The target was a ferredoxin from Pseudomonadota.

Target sequence: MYTPQTEPQKTSTAAFQSMQPCIDNCNRCAQTCLQTAMNQCLEMGGRHVEPEHFRLMICCAEICRLSANFMLSSSPFHTRTCEVCAEICEACAKDCASIGDMDECVSICRECAESCKQMASMATH

Starting binder sequence: GKPQLTEAEILHIAAPAMDYFDGLLKQGQADKAEELFGAMIKLLRKIARDPDLTDEEKATLKRRLDEVEAEFKRRLKAARA

The two are predicted to dock like this:
């Protein structure tokens, strides 16, 4: 449902500080997903390099980086990218958990998904 | 069955991987970047030779992966210069 908003979300230092935990989680998640895919997954092979798994890791890293950048630049679209980011992080966490030996990725993807859901719920309508 | 990466999906992995390895080169980690690139390109070439792909698809993927490898080698040489 659309609800007009005449006052934007804070765009000052206070607004940046309120978004900082989500920004940090997204940056950590992006780095962890990409680094794990390009290091551990490539080294382990097998299920860790199944095409859909590997692509999901890359997509997760990409959406997390984009979401962090949108928050850092105060883009009004950041809540929409966070909504997508939460969905992708949830899918990535489930995928990593099903493969096993990916505890760090599972943990950060779940944490990032939660913070992105909270950020998305702040959407201006 | 097991889904196979399409040409677009294989190259979609290659693009962000190149950005990642370029970052390692800029951080002075050329030996690490070379090692990990070798593992990635070897994996993608194995997928590109999947017998379920047509000969045309295999040739297209090989050509694109040759271009990716040539570009990485150019960046590696520049970083070590």
């Amino acid at each position: 449902m659309y609800t007009p908003q005449t006052e934007p979300q804070k765009t000052s230092t206070a607004a940046f500080q309120s978004m900082q935990p989500c920004i940090d989680n997204c940056n950590r998640c992006a780095q962890t997903c990409l680094q794990t895919a390009m290091n551990q997954c490539l080294e382990m092979g097998g299920r860790h390099v199944e095409p859909e798994h590997f692509r999901l890791m890359i997509c997760c890293a990409e959406i997390c980086r984009l979401s962090a950048n949108f928050m850092l630049s105060s883009s009004p679209f950041h809540t929409r990218t966070c909504e997508v980011c939460a969905e992708i992080c949830e899918a990535c966490a489930k995928d990593c958990a099903s493969i096993g030996d990916m505890d760090e990725c599972v943990s950060i993807c779940r944490e990032c998904a939660e913070s992105c859901k909270q950020m998305a719920s702040m959407a201006t309508h | 069955g097991k889904p196979q990466l399409t040409e677009a999906e294989i190259l979609h992995i290659a693009a962000p991987a190149m950005d990642y390895f370029d970052g390692l080169l800029k951080q002075g980690q050329a030996d690490k970047a070379e090692e990990l690139f070798g593992a990635m390109i070897k994996l993608l070439r194995k997928i590109a030779r999947d017998p379920d792909l047509t000969d045309e698809e295999k040739a297209t993927l090989k050509r694109r992966l040759d271009e990716v490898e040539a570009e990485f080698k150019r960046r590696l040489k520049a970083a070590r210069a």

All structures and changes in binding were predicted computationally, and none was confirmed by measurement.

The first candidate carried p.Tyr20Met in helix 1 of the binder and was expected to reduce affinity relative to the starting design. A flexible side chain replaced an aromatic ring, but neither design could be placed reliably on the target, so contacts could not explain the result.

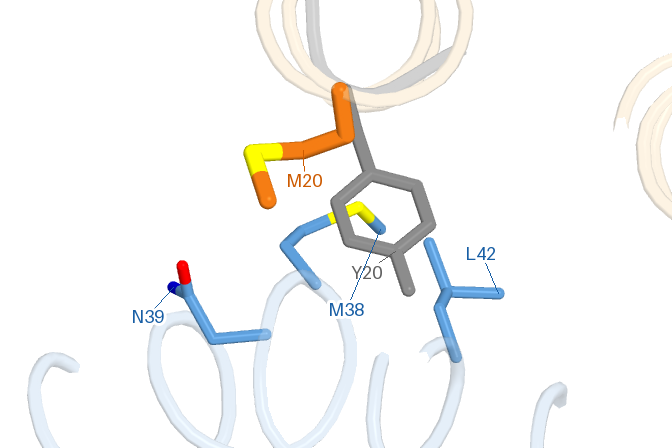
Binder substitution p.Tyr20Met (old side chain gray, new orange) near target Met38, Asn39 and Leu42 (blue), with the old binder laid onto the new pose. Throughout, dashed lines are the polar contacts of just the one model drawn; the text goes by what most predictions agree on, which may be fewer bonds.

Combining p.Pro3His in the N-terminal loop with p.Leu43Phe in helix 2 was also expected to reduce affinity. Both introduced aromatic rings, but the binding mode remained uncertain and their effects could not be separated.

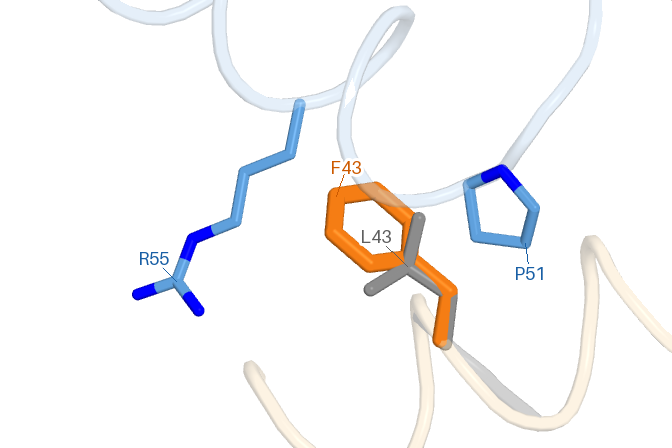
Binder p.Leu43Phe near target Pro51 and Arg55, with the old binder laid onto the new pose.

The pairing of p.Ala17Leu in helix 1 with p.Leu43Ile in helix 2 was expected to reduce affinity. One enlarged a small side chain and the other moved a branch closer to the backbone, but no dependable pose showed which mattered. The starting design remained the running best.

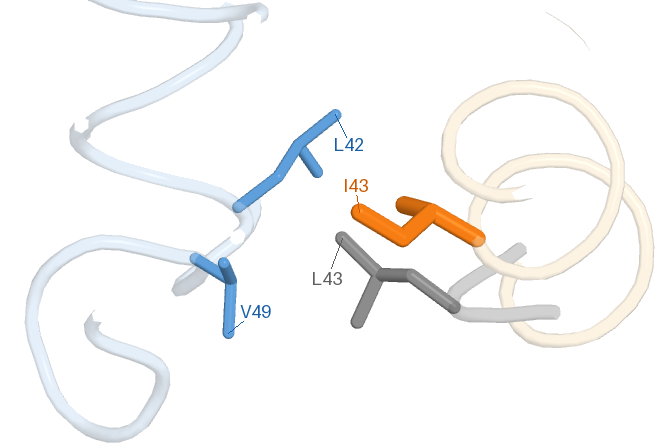
Binder p.Leu43Ile with target Leu42 and Val49.

For p.Leu5Phe in the loop and p.Met40Lys in helix 2, the expectation was reduced affinity. A bulkier loop residue or a charge at a formerly hydrophobic position might have been responsible, although the placement was again too uncertain to tell. Neither substitution was kept.

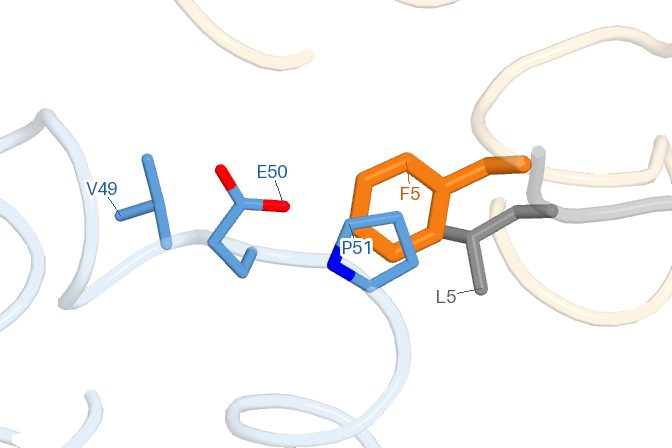
Binder p.Leu5Phe with target Val49, Glu50 and Pro51.

The single substitution p.Ala39Lys in helix 2 was expected to enhance affinity greatly. The binder now adopted a well-defined pose, with its Lys39 resting against target Leu42. The long hydrocarbon stem of lysine probably reached a nonpolar surface that alanine could not. This candidate became the running best.

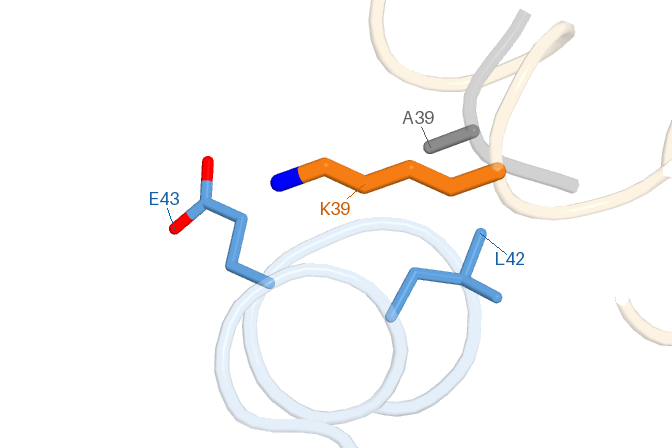
Binder p.Ala39Lys with target Leu42 and Glu43.

On that background, p.Gln4Phe in the loop was expected to reduce affinity sharply. Binder Gln4 had lain against target Pro51, whereas the variant had no reliable pose at all. A large, rigid ring may have been hard to accommodate there, and glutamine was retained.

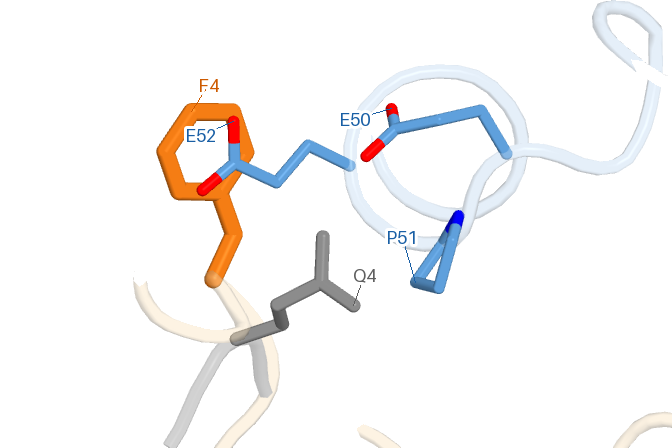
Binder p.Gln4Phe near target Glu50, Pro51 and Glu52, with the variant laid onto the earlier design's pose.

Introducing p.Tyr20Glu into helix 1 was expected to reduce affinity substantially. The tyrosine had covered target Leu34, Gln35, Met38 and Asn39 and formed a hydrogen bond with Asn39; glutamate touched only Met38. Binder Leu36 gained contact with target Leu42, but the binder's loop lost its hold on target Pro51 and Arg55. A smaller, charged side chain appeared ill suited to this partly hydrophobic patch, and the candidate was set aside.

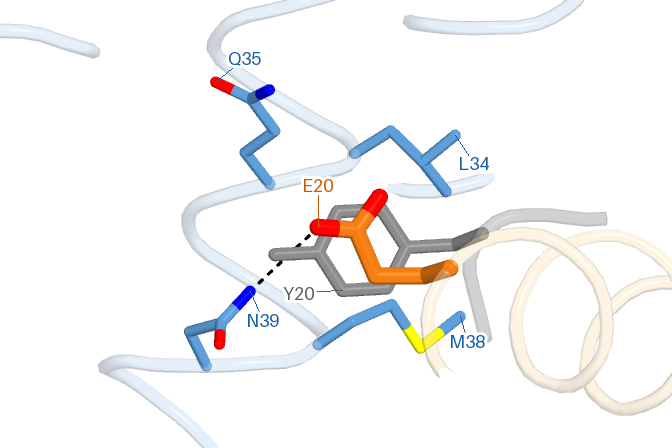
Binder p.Tyr20Glu with target Leu34, Gln35, Met38 and Asn39.

Together, p.Pro16Leu in helix 1 and p.Glu35Arg in helix 2 were expected to enhance affinity greatly. Binder Pro16 had touched target Ile58, while the leucine lay against target Glu62. Binder Glu35 had lacked a stable partner, while the arginine formed a salt bridge with target Glu43. Binder Lys39 also reached Glu43, and binder Met40 met target Met38 and Phe54, although binder Ile13 left target Arg55. Removing proline may have steadied the helix, and the charge reversal plausibly suited the acidic target residue, but neither was tested alone. Both entered the running best.

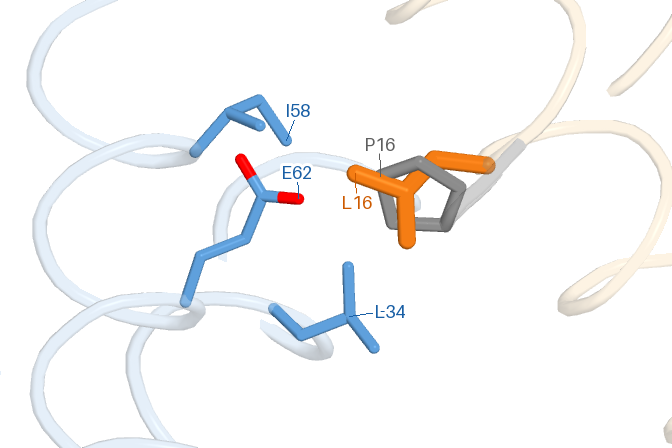
Binder p.Pro16Leu with target Leu34, Ile58 and Glu62.

A candidate bearing p.Leu5Ile in the loop and p.Glu9Tyr in helix 1 was expected to reduce affinity markedly. The salt bridge from binder Glu9 to target Arg55 gave way to simple packing by tyrosine, and binder position 5 kept target Pro51 but lost Arg55. Contacts elsewhere were both gained and lost. The missing charge pair was a plausible cause, though the loop change could have contributed. Both substitutions were discarded.

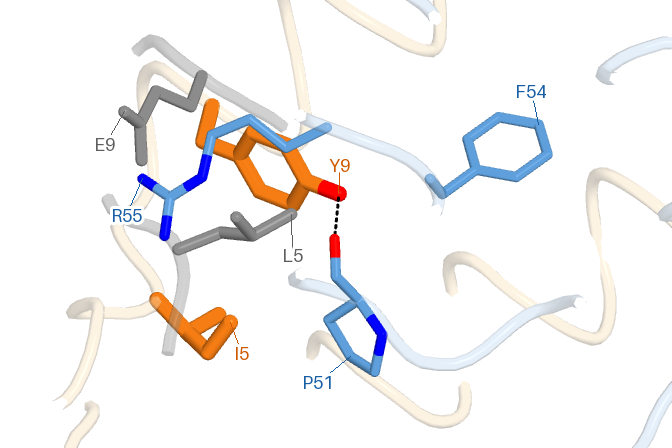
Binder p.Glu9Tyr and p.Leu5Ile with target Pro51, Phe54 and Arg55.

Two helix 1 substitutions, p.Leu16Lys and p.Tyr20Val, were jointly expected to reduce affinity. Lysine kept the contact with target Glu62 and added a salt bridge to it. Valine still touched target Leu34 and Met38 but lost Gln35 and the hydrogen bond to Asn39, while binder Phe21 and Met40 both withdrew from target Met38. Losing the ring probably outweighed any benefit of the new charge pair, and the running best was unchanged.

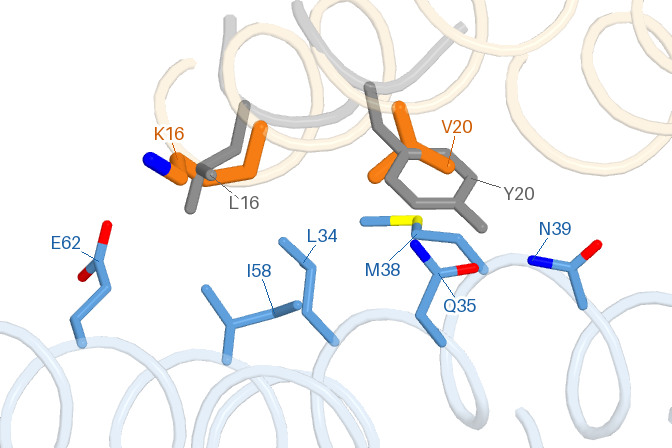
Binder p.Tyr20Val and p.Leu16Lys with target Leu34, Gln35, Met38, Asn39, Ile58 and Glu62.

With p.Phe21Ile in helix 1 and p.Arg35Ile in helix 2, a large reduction in affinity was expected. Binder position 21 still touched target Met38, but position 35 lost its salt bridge to target Glu43 and found no other partner. Binder Leu36 and Met40 also lost packing. This was consistent with a useful role for the arginine's charge, although removing the phenylalanine ring may also have loosened the interface. Neither change was carried forward.

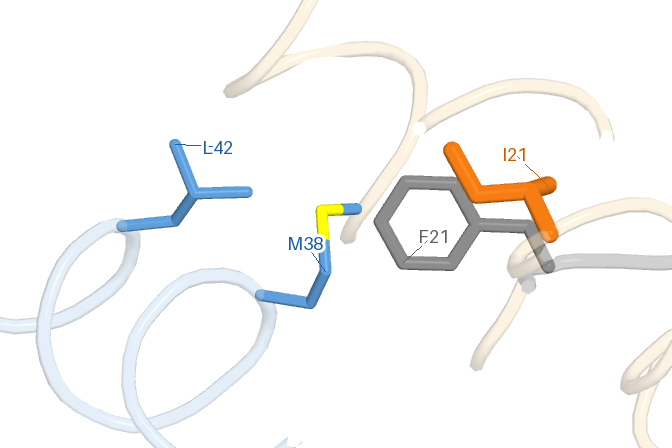
Binder p.Phe21Ile with target Met38 and Leu42.

The combination of p.Leu5Asn in the loop and p.His12Asn in helix 1 was expected to reduce affinity strongly. Binder Leu5 had rested on target Pro51 and Arg55, whereas asparagine made no lasting contact. At binder position 12, the hydrogen bond to target Glu62 survived but the packing did not. Small polar side chains seemingly supplied too little contact surface at one or both sites, and the candidate was dropped.

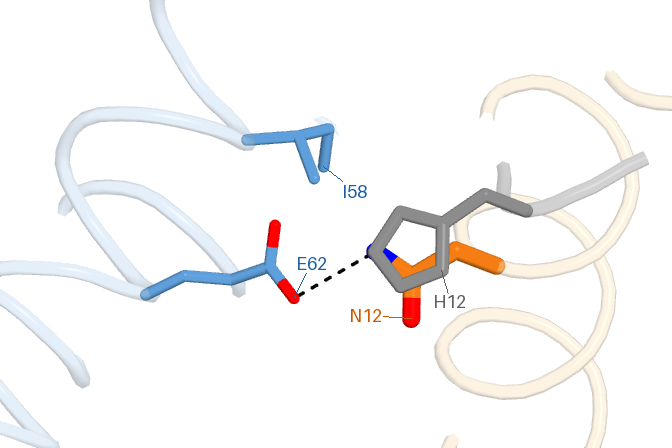
Binder p.His12Asn with target Ile58 and Glu62.

Adding p.Leu24Tyr in helix 1 and p.Ile47Trp in helix 2 was expected to enhance affinity. Binder Leu24 had made no persistent contact, but tyrosine lay against target Asn39 and hydrogen-bonded to it, while binder Lys32 lost its own bond to that residue. Tryptophan kept the isoleucine's contact with target Pro51 and extended to Phe54. Binder Gln4 gained a backbone hydrogen bond to target Arg55, and binder Met40 and Leu43 each gave up some packing. The longer reach of either aromatic side chain could have explained the gain, and both joined the running best.

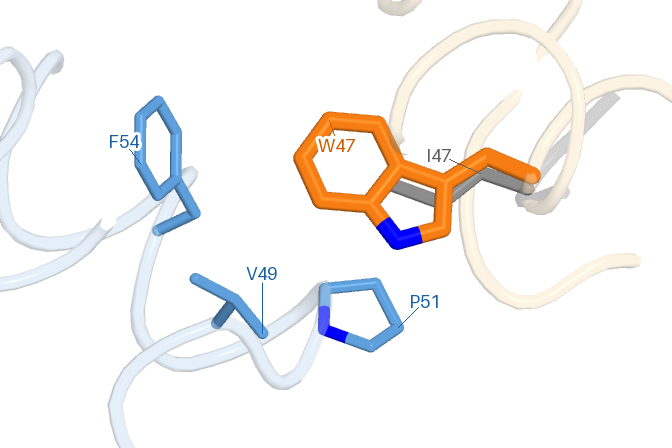
Binder p.Ile47Trp with target Val49, Pro51 and Phe54.

Within helix 2, p.Lys32Met and p.Leu43Gly were expected to leave affinity about the same. Binder position 32 only grazed target Asn39 with either side chain. Glycine lost the leucine's contact with target Val49, but binder Trp47 gained a hydrogen bond to that residue's backbone, perhaps in compensation. The running best was retained.

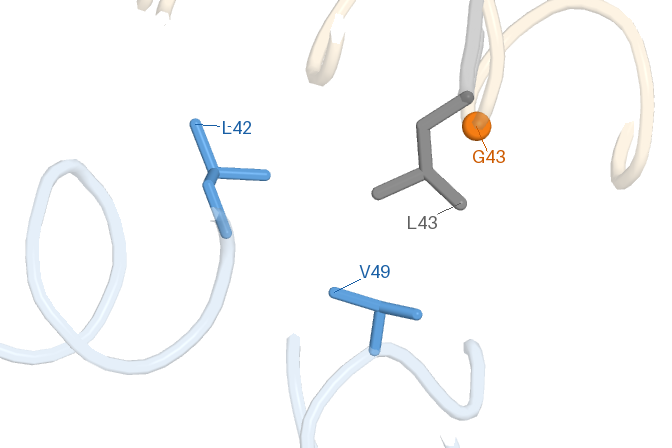
Binder p.Leu43Gly with target Leu42 and Val49.

From p.Gln4Gly in the loop and p.Glu71Ser in helix 3, little change in affinity was expected. Binder positions 4 and 47 lost their packing against target Pro51, but glycine preserved the backbone hydrogen bond to target Arg55, suggesting that the glutamine side chain was dispensable. Binder position 71 had no stable target contact in either form. The pair was not adopted.

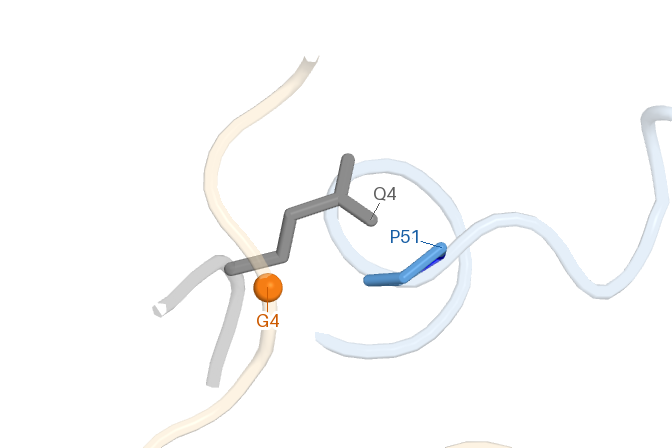
Binder p.Gln4Gly with target Pro51.

The helix 1 substitution p.Tyr20Phe was expected to leave affinity essentially unchanged. Phenylalanine maintained the packing against target Leu34, Gln35 and Met38 without the hydrogen bond to Asn39. Set beside the methionine, glutamate and valine candidates, this suggested that the ring mattered more than its hydroxyl group. Tyrosine stayed in place.

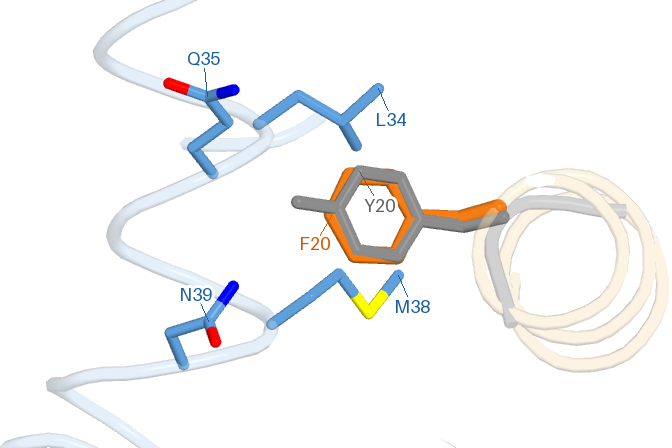
Binder p.Tyr20Phe with target Leu34, Gln35, Met38 and Asn39.

The best design overall carried p.Pro16Leu, p.Leu24Tyr, p.Glu35Arg, p.Ala39Lys and p.Ile47Trp. Together these were expected to enhance affinity greatly over the starting design, and the interface was predicted with confidence.

Final binder sequence: GKPQLTEAEILHIAALAMDYFDGYLKQGQADKAERLFGKMIKLLRKWARDPDLTDEEKATLKRRLDEVEAEFKRRLKAARA

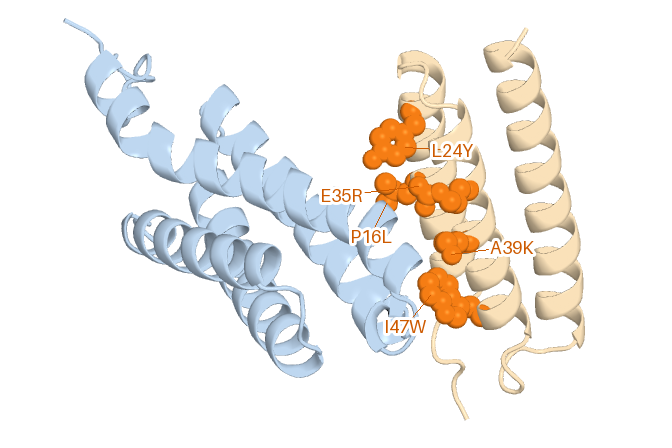
The whole final complex, with the target in pale blue, the binder in pale orange and side chains that differ from the start as orange spheres.

The predictions favored a binder that covered the target's hydrophobic helical surface and paired with the charges around it. The clearest evidence, from single substitutions, supported an aromatic ring at binder position 20 over target Leu34, Gln35 and Met38, and lysine rather than alanine at position 39 against target Leu42.

Paired substitutions gave less direct support to binder Glu9 and Arg35, opposite target Arg55 and Glu43 respectively. They likewise favored binder Leu5 and Trp47 around target Pro51, binder His12 at target Glu62, binder Phe21 on target Met38 and binder Tyr24 at target Asn39, along with leucine at binder position 16, which lay on target Ile58 in the final model. Binder positions 4 and 43 tolerated glycine in the combinations tried. The predictions disfavored phenylalanine at binder position 4 and non-aromatic residues at position 20, as well as candidates that replaced Leu5 or gave up either salt bridge.